# A nanobody against protein D1-like

Our target was protein D1-like from Ornithodoros turicata.

Target sequence: MFYGVEIFYWSAVLAIVEGQGDDASALKAHGVIPDVISDAPAQTLAVKYSSTAVIMGSKLDLETTSTTPTIELQATDGMFTLVMVDPDAPSRNAPKMKHWRHWLVVNVPANGDIGAGDTITEYNGPSPPAGSGPHRYVFLLYAQSSPVDVDAFKISSNRGQFNLDTITKLQGVSQLKAVNFFIAERSGAQALTGTVGKFHFLPILASLLLCISSSGEA

Starting nanobody, numbered sequentially along the chain: EVQLLESGGGLVQPGGSLRLSCAASGRLSDFDLLAWFRQAPGKERELVSEIFFATFTYYADSVKGRFTISRDNSKNTLYLQMNSLKPEDTAVYYCNAKDLNSPPGEQYWGQGTLVTVSS

Computed backbone of the complex, before any changes:
Amino acid sequence: MFYGVEIFYWSAVLAIVEGQGDDASALKAHGVIPDVISDAPAQTLAVKYSSTAVIMGSKLDLETTSTTPTIELQATDGMFTLVMVDPDAPSRNAPKMKHWRHWLVVNVPANGDIGAGDTITEYNGPSPPAGSGPHRYVFLLYAQSSPVDVDAFKISSNRGQFNLDTITKLQGVSQLKAVNFFIAERSGAQALTGTVGKFHFLPILASLLLCISSSGEA
Amino acid sequence: EVQLLESGGGLVQPGGSLRLSCAASGRLSDFDLLAWFRQAPGKERELVSEIFFATFTYYADSVKGRFTISRDNSKNTLYLQMNSLKPEDTAVYYCNAKDLNSPPGEQYWGQGTLVTVSS
Repeated sequence: MFYGVEIFYWSAVLAIVEGQGDDASALKAHGVIPDVISDAPAQTLAVKYSSTAVIMGSKLDLETTSTTPTIELQATDGMFTLVMVDPDAPSRNAPKMKHWRHWLVVNVPANGDIGAGDTITEYNGPSPPAGSGPHRYVFLLYAQSSPVDVDAFKISSNRGQFNLDTITKLQGVSQLKAVNFFIAERSGAQALTGTVGKFHFLPILASLLLCISSSGEA
Repeated sequence: EVQLLESGGGLVQPGGSLRLSCAASGRLSDFDLLAWFRQAPGKERELVSEIFFATFTYYADSVKGRFTISRDNSKNTLYLQMNSLKPEDTAVYYCNAKDLNSPPGEQYWGQGTLVTVSS
């Protein structure tokens, strides 16, 4: 494929072209491209949970993310659609309920006041199943070319198996402008502290050391 | 508001079995994540097992292979089958239900049922 080879070299050139290279690299490294979006938008969405800013790909705890975050926009006019999804429900290895829709707000004004927008899906923070591993929680901000007609906008109240094409095909929504994401996980560690918290670490570490020693000697 | 009521606790000898039930006053199918927790005397409440959409399950290492969580939406009931019980399993067992579709992600607890494993 002649264009395929060009895209490969062009991707390397884009990595040299600052901001897009950094964002695309993080999105690709965590698989947000292609699992959620096909291309990196120009901007990282500024998202903040109380005093904690979301750093793309960082791990945040469930308590910190339990309540609605704020956003900051670098826009002077227009309206925006904000959506937060989990592509990893119930787990990344078997995401049968992807995408889980955690938040959806249309007609968000340029000043970033989410409360002035029209909430379609109320915010629910991450609640991944225990032992399901890390989940990606992806914020997407779309520009609107016109106000979304909330009375005409119909989607299931069921948050599971949400198709993001519902957003991109919505009349009045045009292009993806910004993305951000964090990782969260619910560990089974509470069971360990009440039962046997000490030996689970020791056996694992001992096994690793023995394997390394055996390899070195053999 | 949903009420959860556990039953099936009691006294059992080591190696015995019990089946806990959790009856819901609301529709159990409205809850995406259902769980059993337990609290032993002097210890913090700990997760025993949970089930997501009847297909994804988690078991604490201390009960894996001995306990089985299941849900029966037609009977509006969550179950915990406990086999090969040990004295360490002595605790008050609590049912927990989370509605991940409703904001802010509502969660409900039962009152608990006592399980005592003792000779």

Every structure and binding outcome here was computed rather than measured.

## CDR1 and CDR3

In the first step, the binder's leucine 33 went to valine and leucine 100 to phenylalanine. According to the prediction, this variant bound far worse than the starting design, our initial reference. Val33 lost a faint contact with target Pro129 and Arg186, while Phe100 reached target Ser127 and Arg159. The binder shifted, breaking its Glu50 salt bridge to target Arg186 and its Phe52 contact with target Pro90, which probably outweighed the additions.

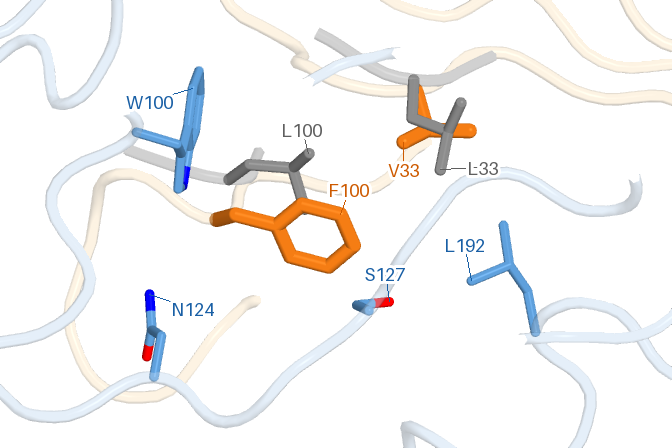
Leucine 33 to valine and leucine 100 to phenylalanine are shown near target Trp100, Asn124 and Ser127, with old side chains gray, new ones orange and target residues blue. In every panel, a dashed line is a polar contact in that particular model; the text counts only contacts that most of the models share.

## CDR2 and the target loop around Ala130

Next came phenylalanine 56 to serine and lysine 98 to valine. Against the reference, the predicted outcome was a loss. Val98 removed a positive charge near target Arg186 and met target Leu192, which sounded helpful. But the Phe56 ring had rested against target Pro90, Pro129 and Ser132, and in the shifted pose little Ser56 only grazed Pro90 and Lys96. Losing the ring was the likelier cause.

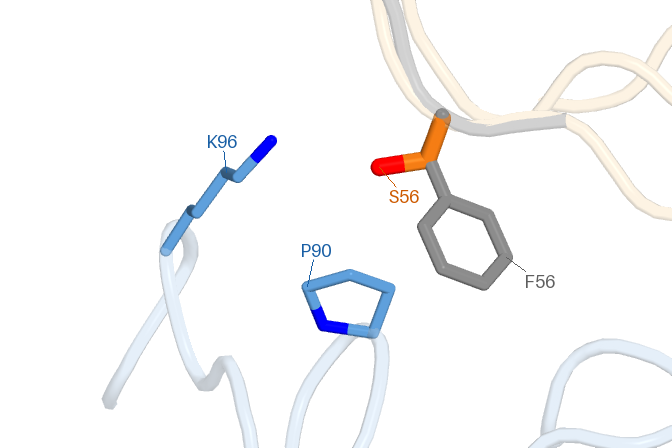
Phenylalanine 56 to serine is shown with target Pro90 and Lys96.

Then we had phenylalanine 56 to tyrosine and proline 104 to glycine: a probable improvement in modelled binding. The pose adjusted, and Tyr56 kept the ring contacts while hydrogen bonding to the backbone of target Ala130, Gly131 and Ser132. Exposed loop backbone is a natural partner for a hydroxyl. Gly104 added a backbone hydrogen bond to target Asn124, so either swap could have helped. Both entered the reference.

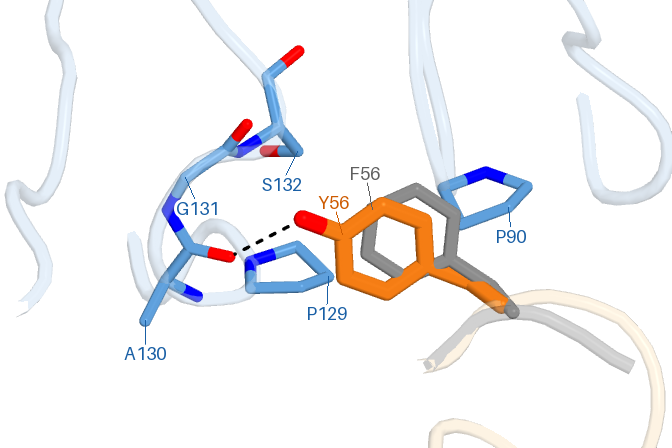
Phenylalanine 56 to tyrosine is shown with target Pro90 and Pro129 through Ser132.

## CDR1 and the CDR3 loop

Step four took leucine 33 to asparagine and asparagine 101 to isoleucine. The computed effect on binding was strongly negative. Binder Asn101 had lain against target Trp100 and Arg159, hydrogen bonding to the latter's backbone, as an isoleucine side chain cannot. However, the variant could not be placed reliably on the target, so there were no new contacts to explain the result.

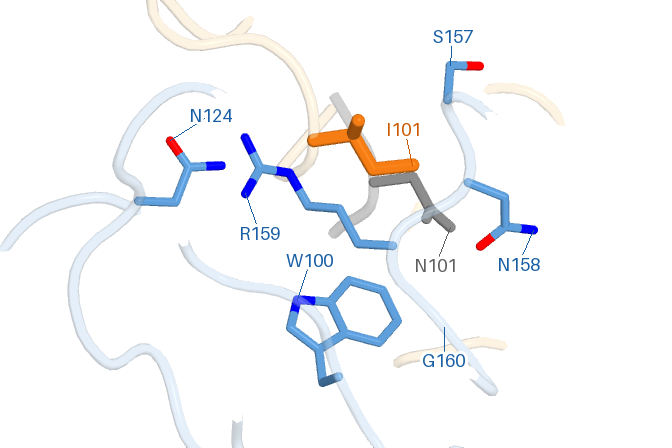
Asparagine 101 to isoleucine is shown with target Trp100, Asn158 and Arg159.

Step five changed leucine 33 to methionine and glycine 105 to alanine, and the variant was predicted to bind better than the reference. Leu33 had only brushed target Arg186, whereas the longer, flexible Met33 settled against target Pro129. Ala105, like the glycine, hardly met target Asn124. The new nonpolar contact was thus a plausible explanation, though it was not tested alone. Both swaps were carried forward.

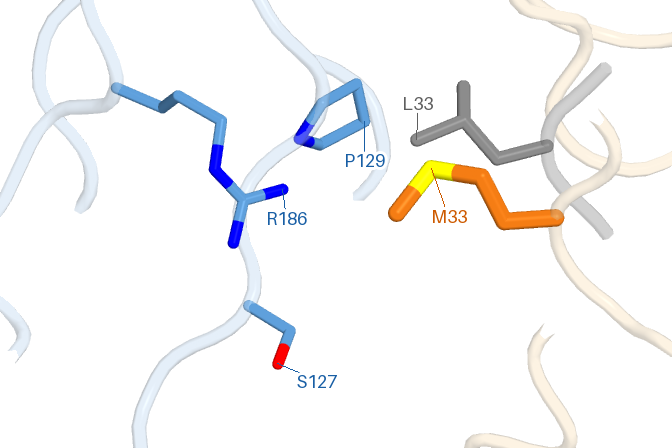
Leucine 33 to methionine is shown with target Ser127, Pro129 and Arg186.

## The aromatic face of CDR2

For tyrosine 56 to arginine with tyrosine 58 to phenylalanine, the modelled result was a loss against this new reference. Arg56 let go of target Pro129 and kept hydrogen bonding only to Gly131. Phe58 still covered target Ala130, Gly131 and Gly188, but without a hydroxyl it lost the bond to the Gly188 backbone. Both swaps seemed to loosen the hold on the target's main chain.

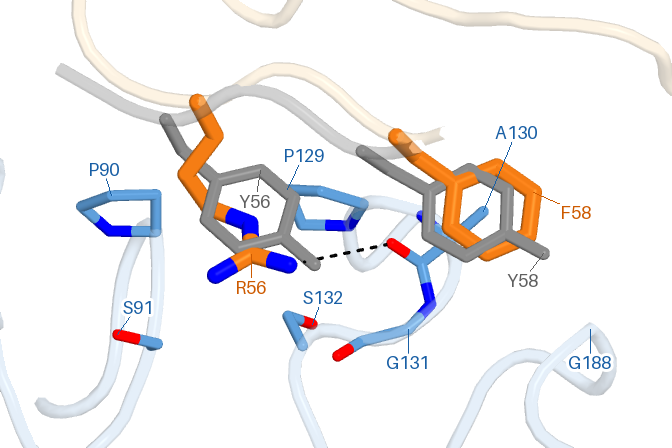
Tyrosine 56 to arginine and tyrosine 58 to phenylalanine are shown with target Pro90, Gly131 and Gly188.

Step seven brought aspartate 32 to glycine and tyrosine 58 to lysine: a probable impairment, computed to be large. Gly32 gave up the aspartate's contact with target Trp100. Lys58 still reached target Gly188, but lost the hydrogen bond there and the packing against Ala130 and Gly131. A flexible, charged chain probably covered this glycine-rich surface less well than a flat ring.

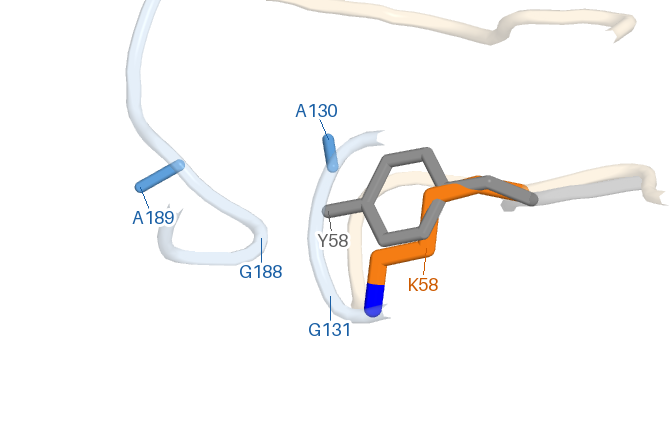
Tyrosine 58 to lysine is shown with target Ala130, Gly131 and Gly188.

With phenylalanine 53 to alanine and asparagine 101 to histidine, the predicted effect on binding was about neutral. Phe53 had leaned on target Met97 and Trp100, while Ala53 merely skimmed Met97. The pose moved, yet His101 preserved the asparagine's contacts and added target Asn158. A loss and a gain may have cancelled, or neither mattered much. The reference stayed as it was.

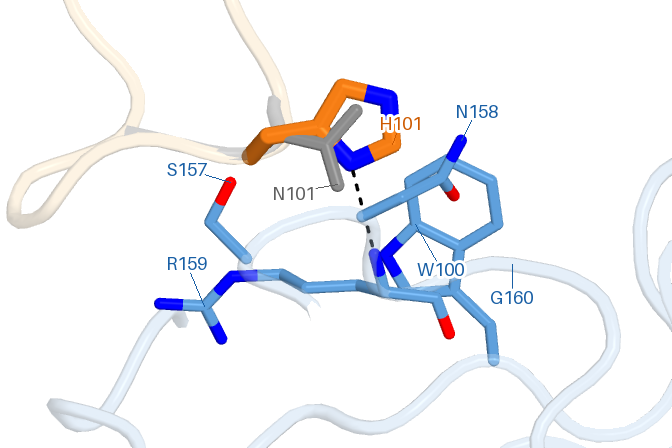
Asparagine 101 to histidine is shown with target Trp100, Asn158 and Arg159.

Step nine swapped tyrosine 56 to isoleucine and serine 102 to glycine. This variant was expected to bind far worse than the reference. Gly102 retained the backbone bond to target Asn124. Ile56, though, held only target Pro90, losing the whole stretch from Pro129 to Ser132, and binder Phe53 came off target Trp100. Hydrophobicity alone apparently did not suffice at position 56.

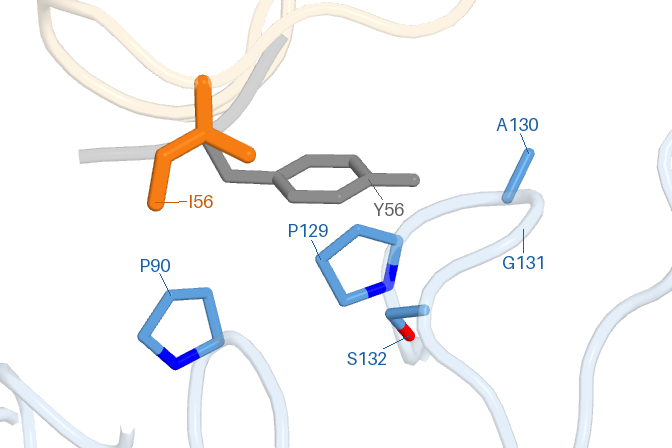
Tyrosine 56 to isoleucine is shown with target Pro90 and Pro129 through Ser132.

Tyrosine 56 to arginine then returned, alongside proline 103 to arginine. Compared with the reference, the computed outcome was a loss. Arg103 kept the proline's contact with target Glu122 and added a salt bridge. But Arg56 again lacked the bonds to target Ala130 and Ser132, and binder Phe52 left target Trp100. The new charge pair seemingly could not make up for that.

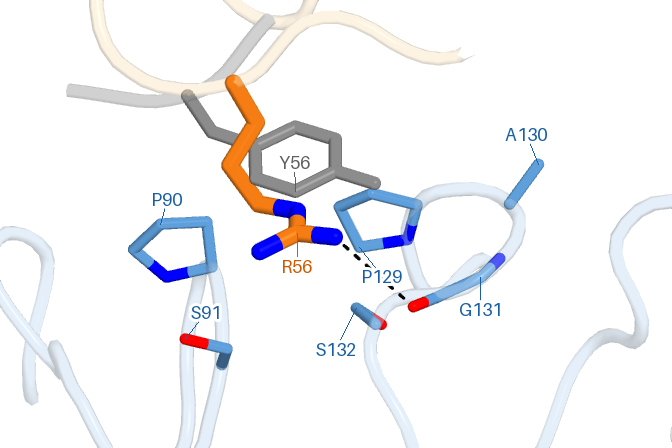
Tyrosine 56 to arginine is shown with target Pro90, Pro129, Gly131 and Ser132.

Next were phenylalanine 52 to tyrosine and serine 102 to arginine: a probable impairment in predicted binding. Tyr52 stayed against target Pro90, Met97 and Pro129 but lost Trp100, so a hydroxyl may have suited this nonpolar patch poorly. Arg102 kept the backbone bond to target Asn124, although its bulk and charge could also have counted.

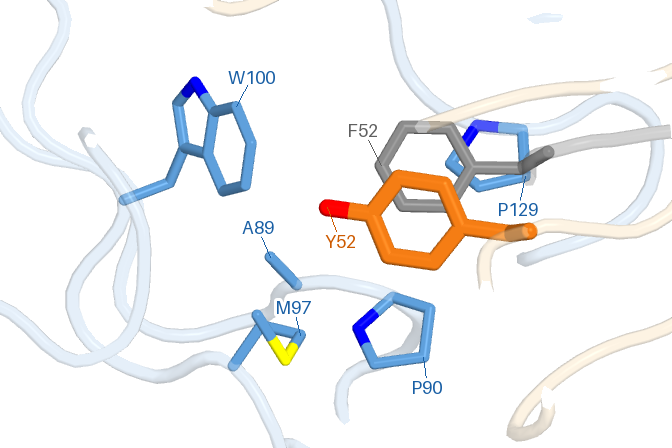
Phenylalanine 52 to tyrosine is shown with target Pro90, Met97, Trp100 and Pro129.

Step twelve took phenylalanine 52 to tryptophan and tyrosine 58 to asparagine. The modelled effect on binding was strongly negative. Trp52 sat against target Pro128 and Pro129, leaving Pro90, Met97 and Trp100. Asn58 traded the tyrosine's contacts for a bond to the target's Ala130 backbone, which binder Tyr56 lost. The pose shifted and binder Met33 left Pro129, suggesting that the altered side-chain sizes disturbed the neighbours too.

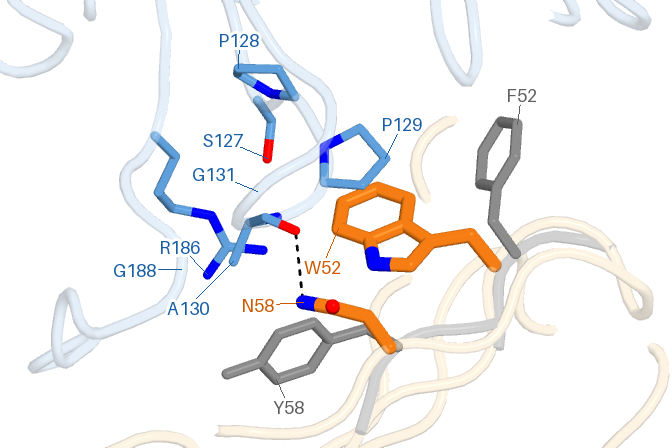
Phenylalanine 52 to tryptophan and tyrosine 58 to asparagine are shown with target Pro128, Pro129, Ala130 and Gly188.

## Around target Pro90, Pro129 and Asn124

Then came aspartate 32 to asparagine and threonine 55 to valine. By the prediction, this variant bound better than the reference. Valine is shaped like threonine, with a methyl replacing the hydroxyl, and it kept target Lys96 while adding nonpolar Pro90. Asn32 eased away from target Trp100, and binder Asn101 gained a hydrogen bond to target Asn158. The credit could not be divided, and both swaps joined the reference.

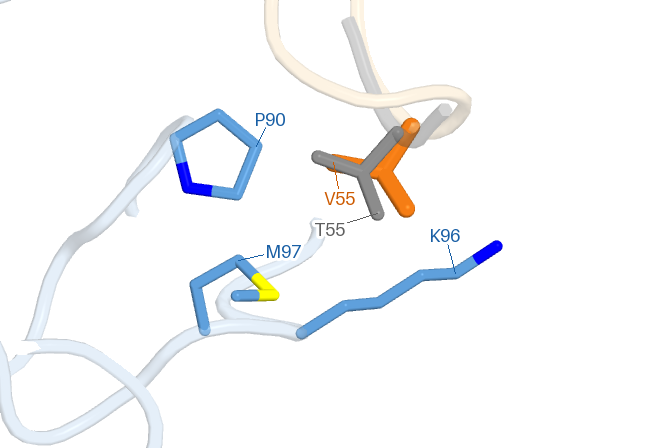
Threonine 55 to valine is shown with target Pro90, Lys96 and Met97.

For methionine 33 to glutamine with serine 102 to aspartate, the predicted outcome was a large loss against that reference. The binder moved, and polar Gln33 made only glancing contacts where methionine had pressed on target Pro129. Asp102 lost the backbone bond to target Asn124, which serine, glycine and arginine had all made. Either loss could have contributed.

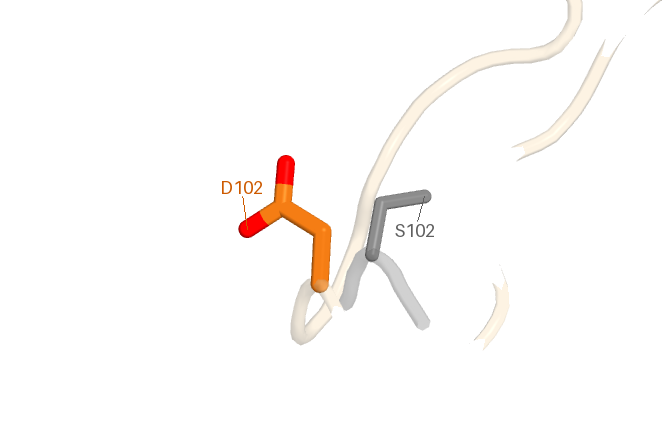
Serine 102 to aspartate is shown, with no target residue near enough to draw.

Step fifteen brought valine 55 to threonine and leucine 100 to proline: a probable impairment, modelled as severe. Thr55 gave up target Pro90. Pro100 kept leucine's contacts with target Trp100 and Asn124, but the pose shifted and binder Asn101 lost its bond to target Asn158. Proline may have constrained CDR3 awkwardly, though the contacts only partly explained so large a drop.

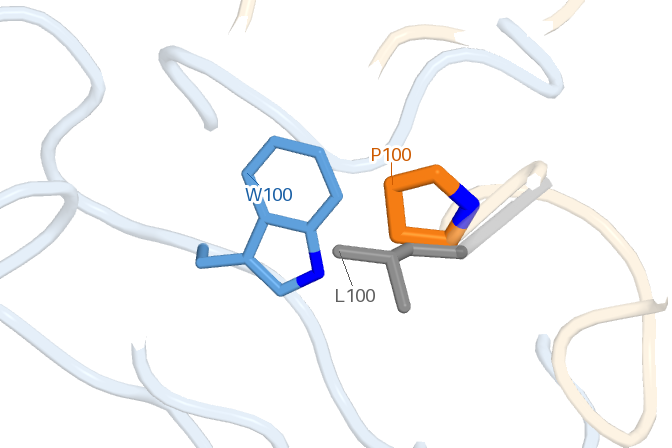
Leucine 100 to proline is shown with target Trp100.

## The whole interface

The best design came from step thirteen and was predicted to bind far better than the start. It carried Asn32, Met33, Val55, Tyr56, Gly104 and Ala105.

Its sequence: EVQLLESGGGLVQPGGSLRLSCAASGRLSDFNMLAWFRQAPGKERELVSEIFFAVYTYYADSVKGRFTISRDNSKNTLYLQMNSLKPEDTAVYYCNAKDLNSPGAEQYWGQGTLVTVSS

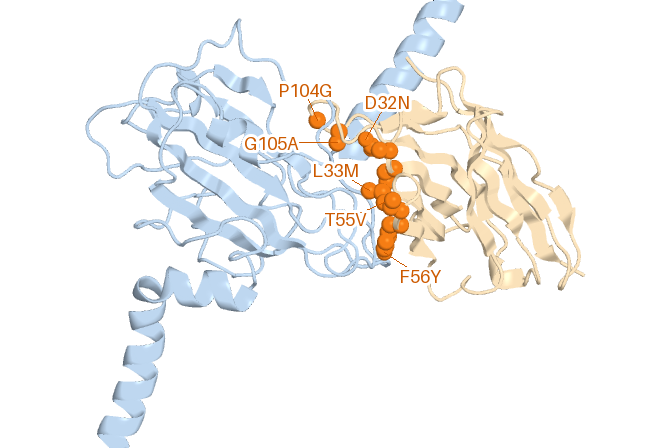
The final complex is shown with the target pale blue, the binder pale orange and side chains that differ from the start as orange spheres.

So what did this target want? Since swaps came in pairs, each preference was an inference. The predictions favored an aromatic CDR2, with Phe52 against target Pro90, Met97 and Trp100, Tyr58 over target Ala130, Gly131 and Gly188, and Tyr56 offering both a ring and a hydroxyl to the target loop from Pro129 to Ser132. Beside them, they favored nonpolar side chains that reached the target's prolines: Met33 for Pro129 and Val55 for Pro90.

In CDR3, they favored backbone bonds from Leu100, Ser102 and Gly104 to target Asn124, and a hydrogen-bonding residue at 101, asparagine or perhaps histidine, beside target Asn158 and Arg159. They disfavored designs that replaced either of those tyrosines, enlarged Phe52, put a short or polar residue at 33, placed phenylalanine or proline at 100, or introduced aspartate at 102.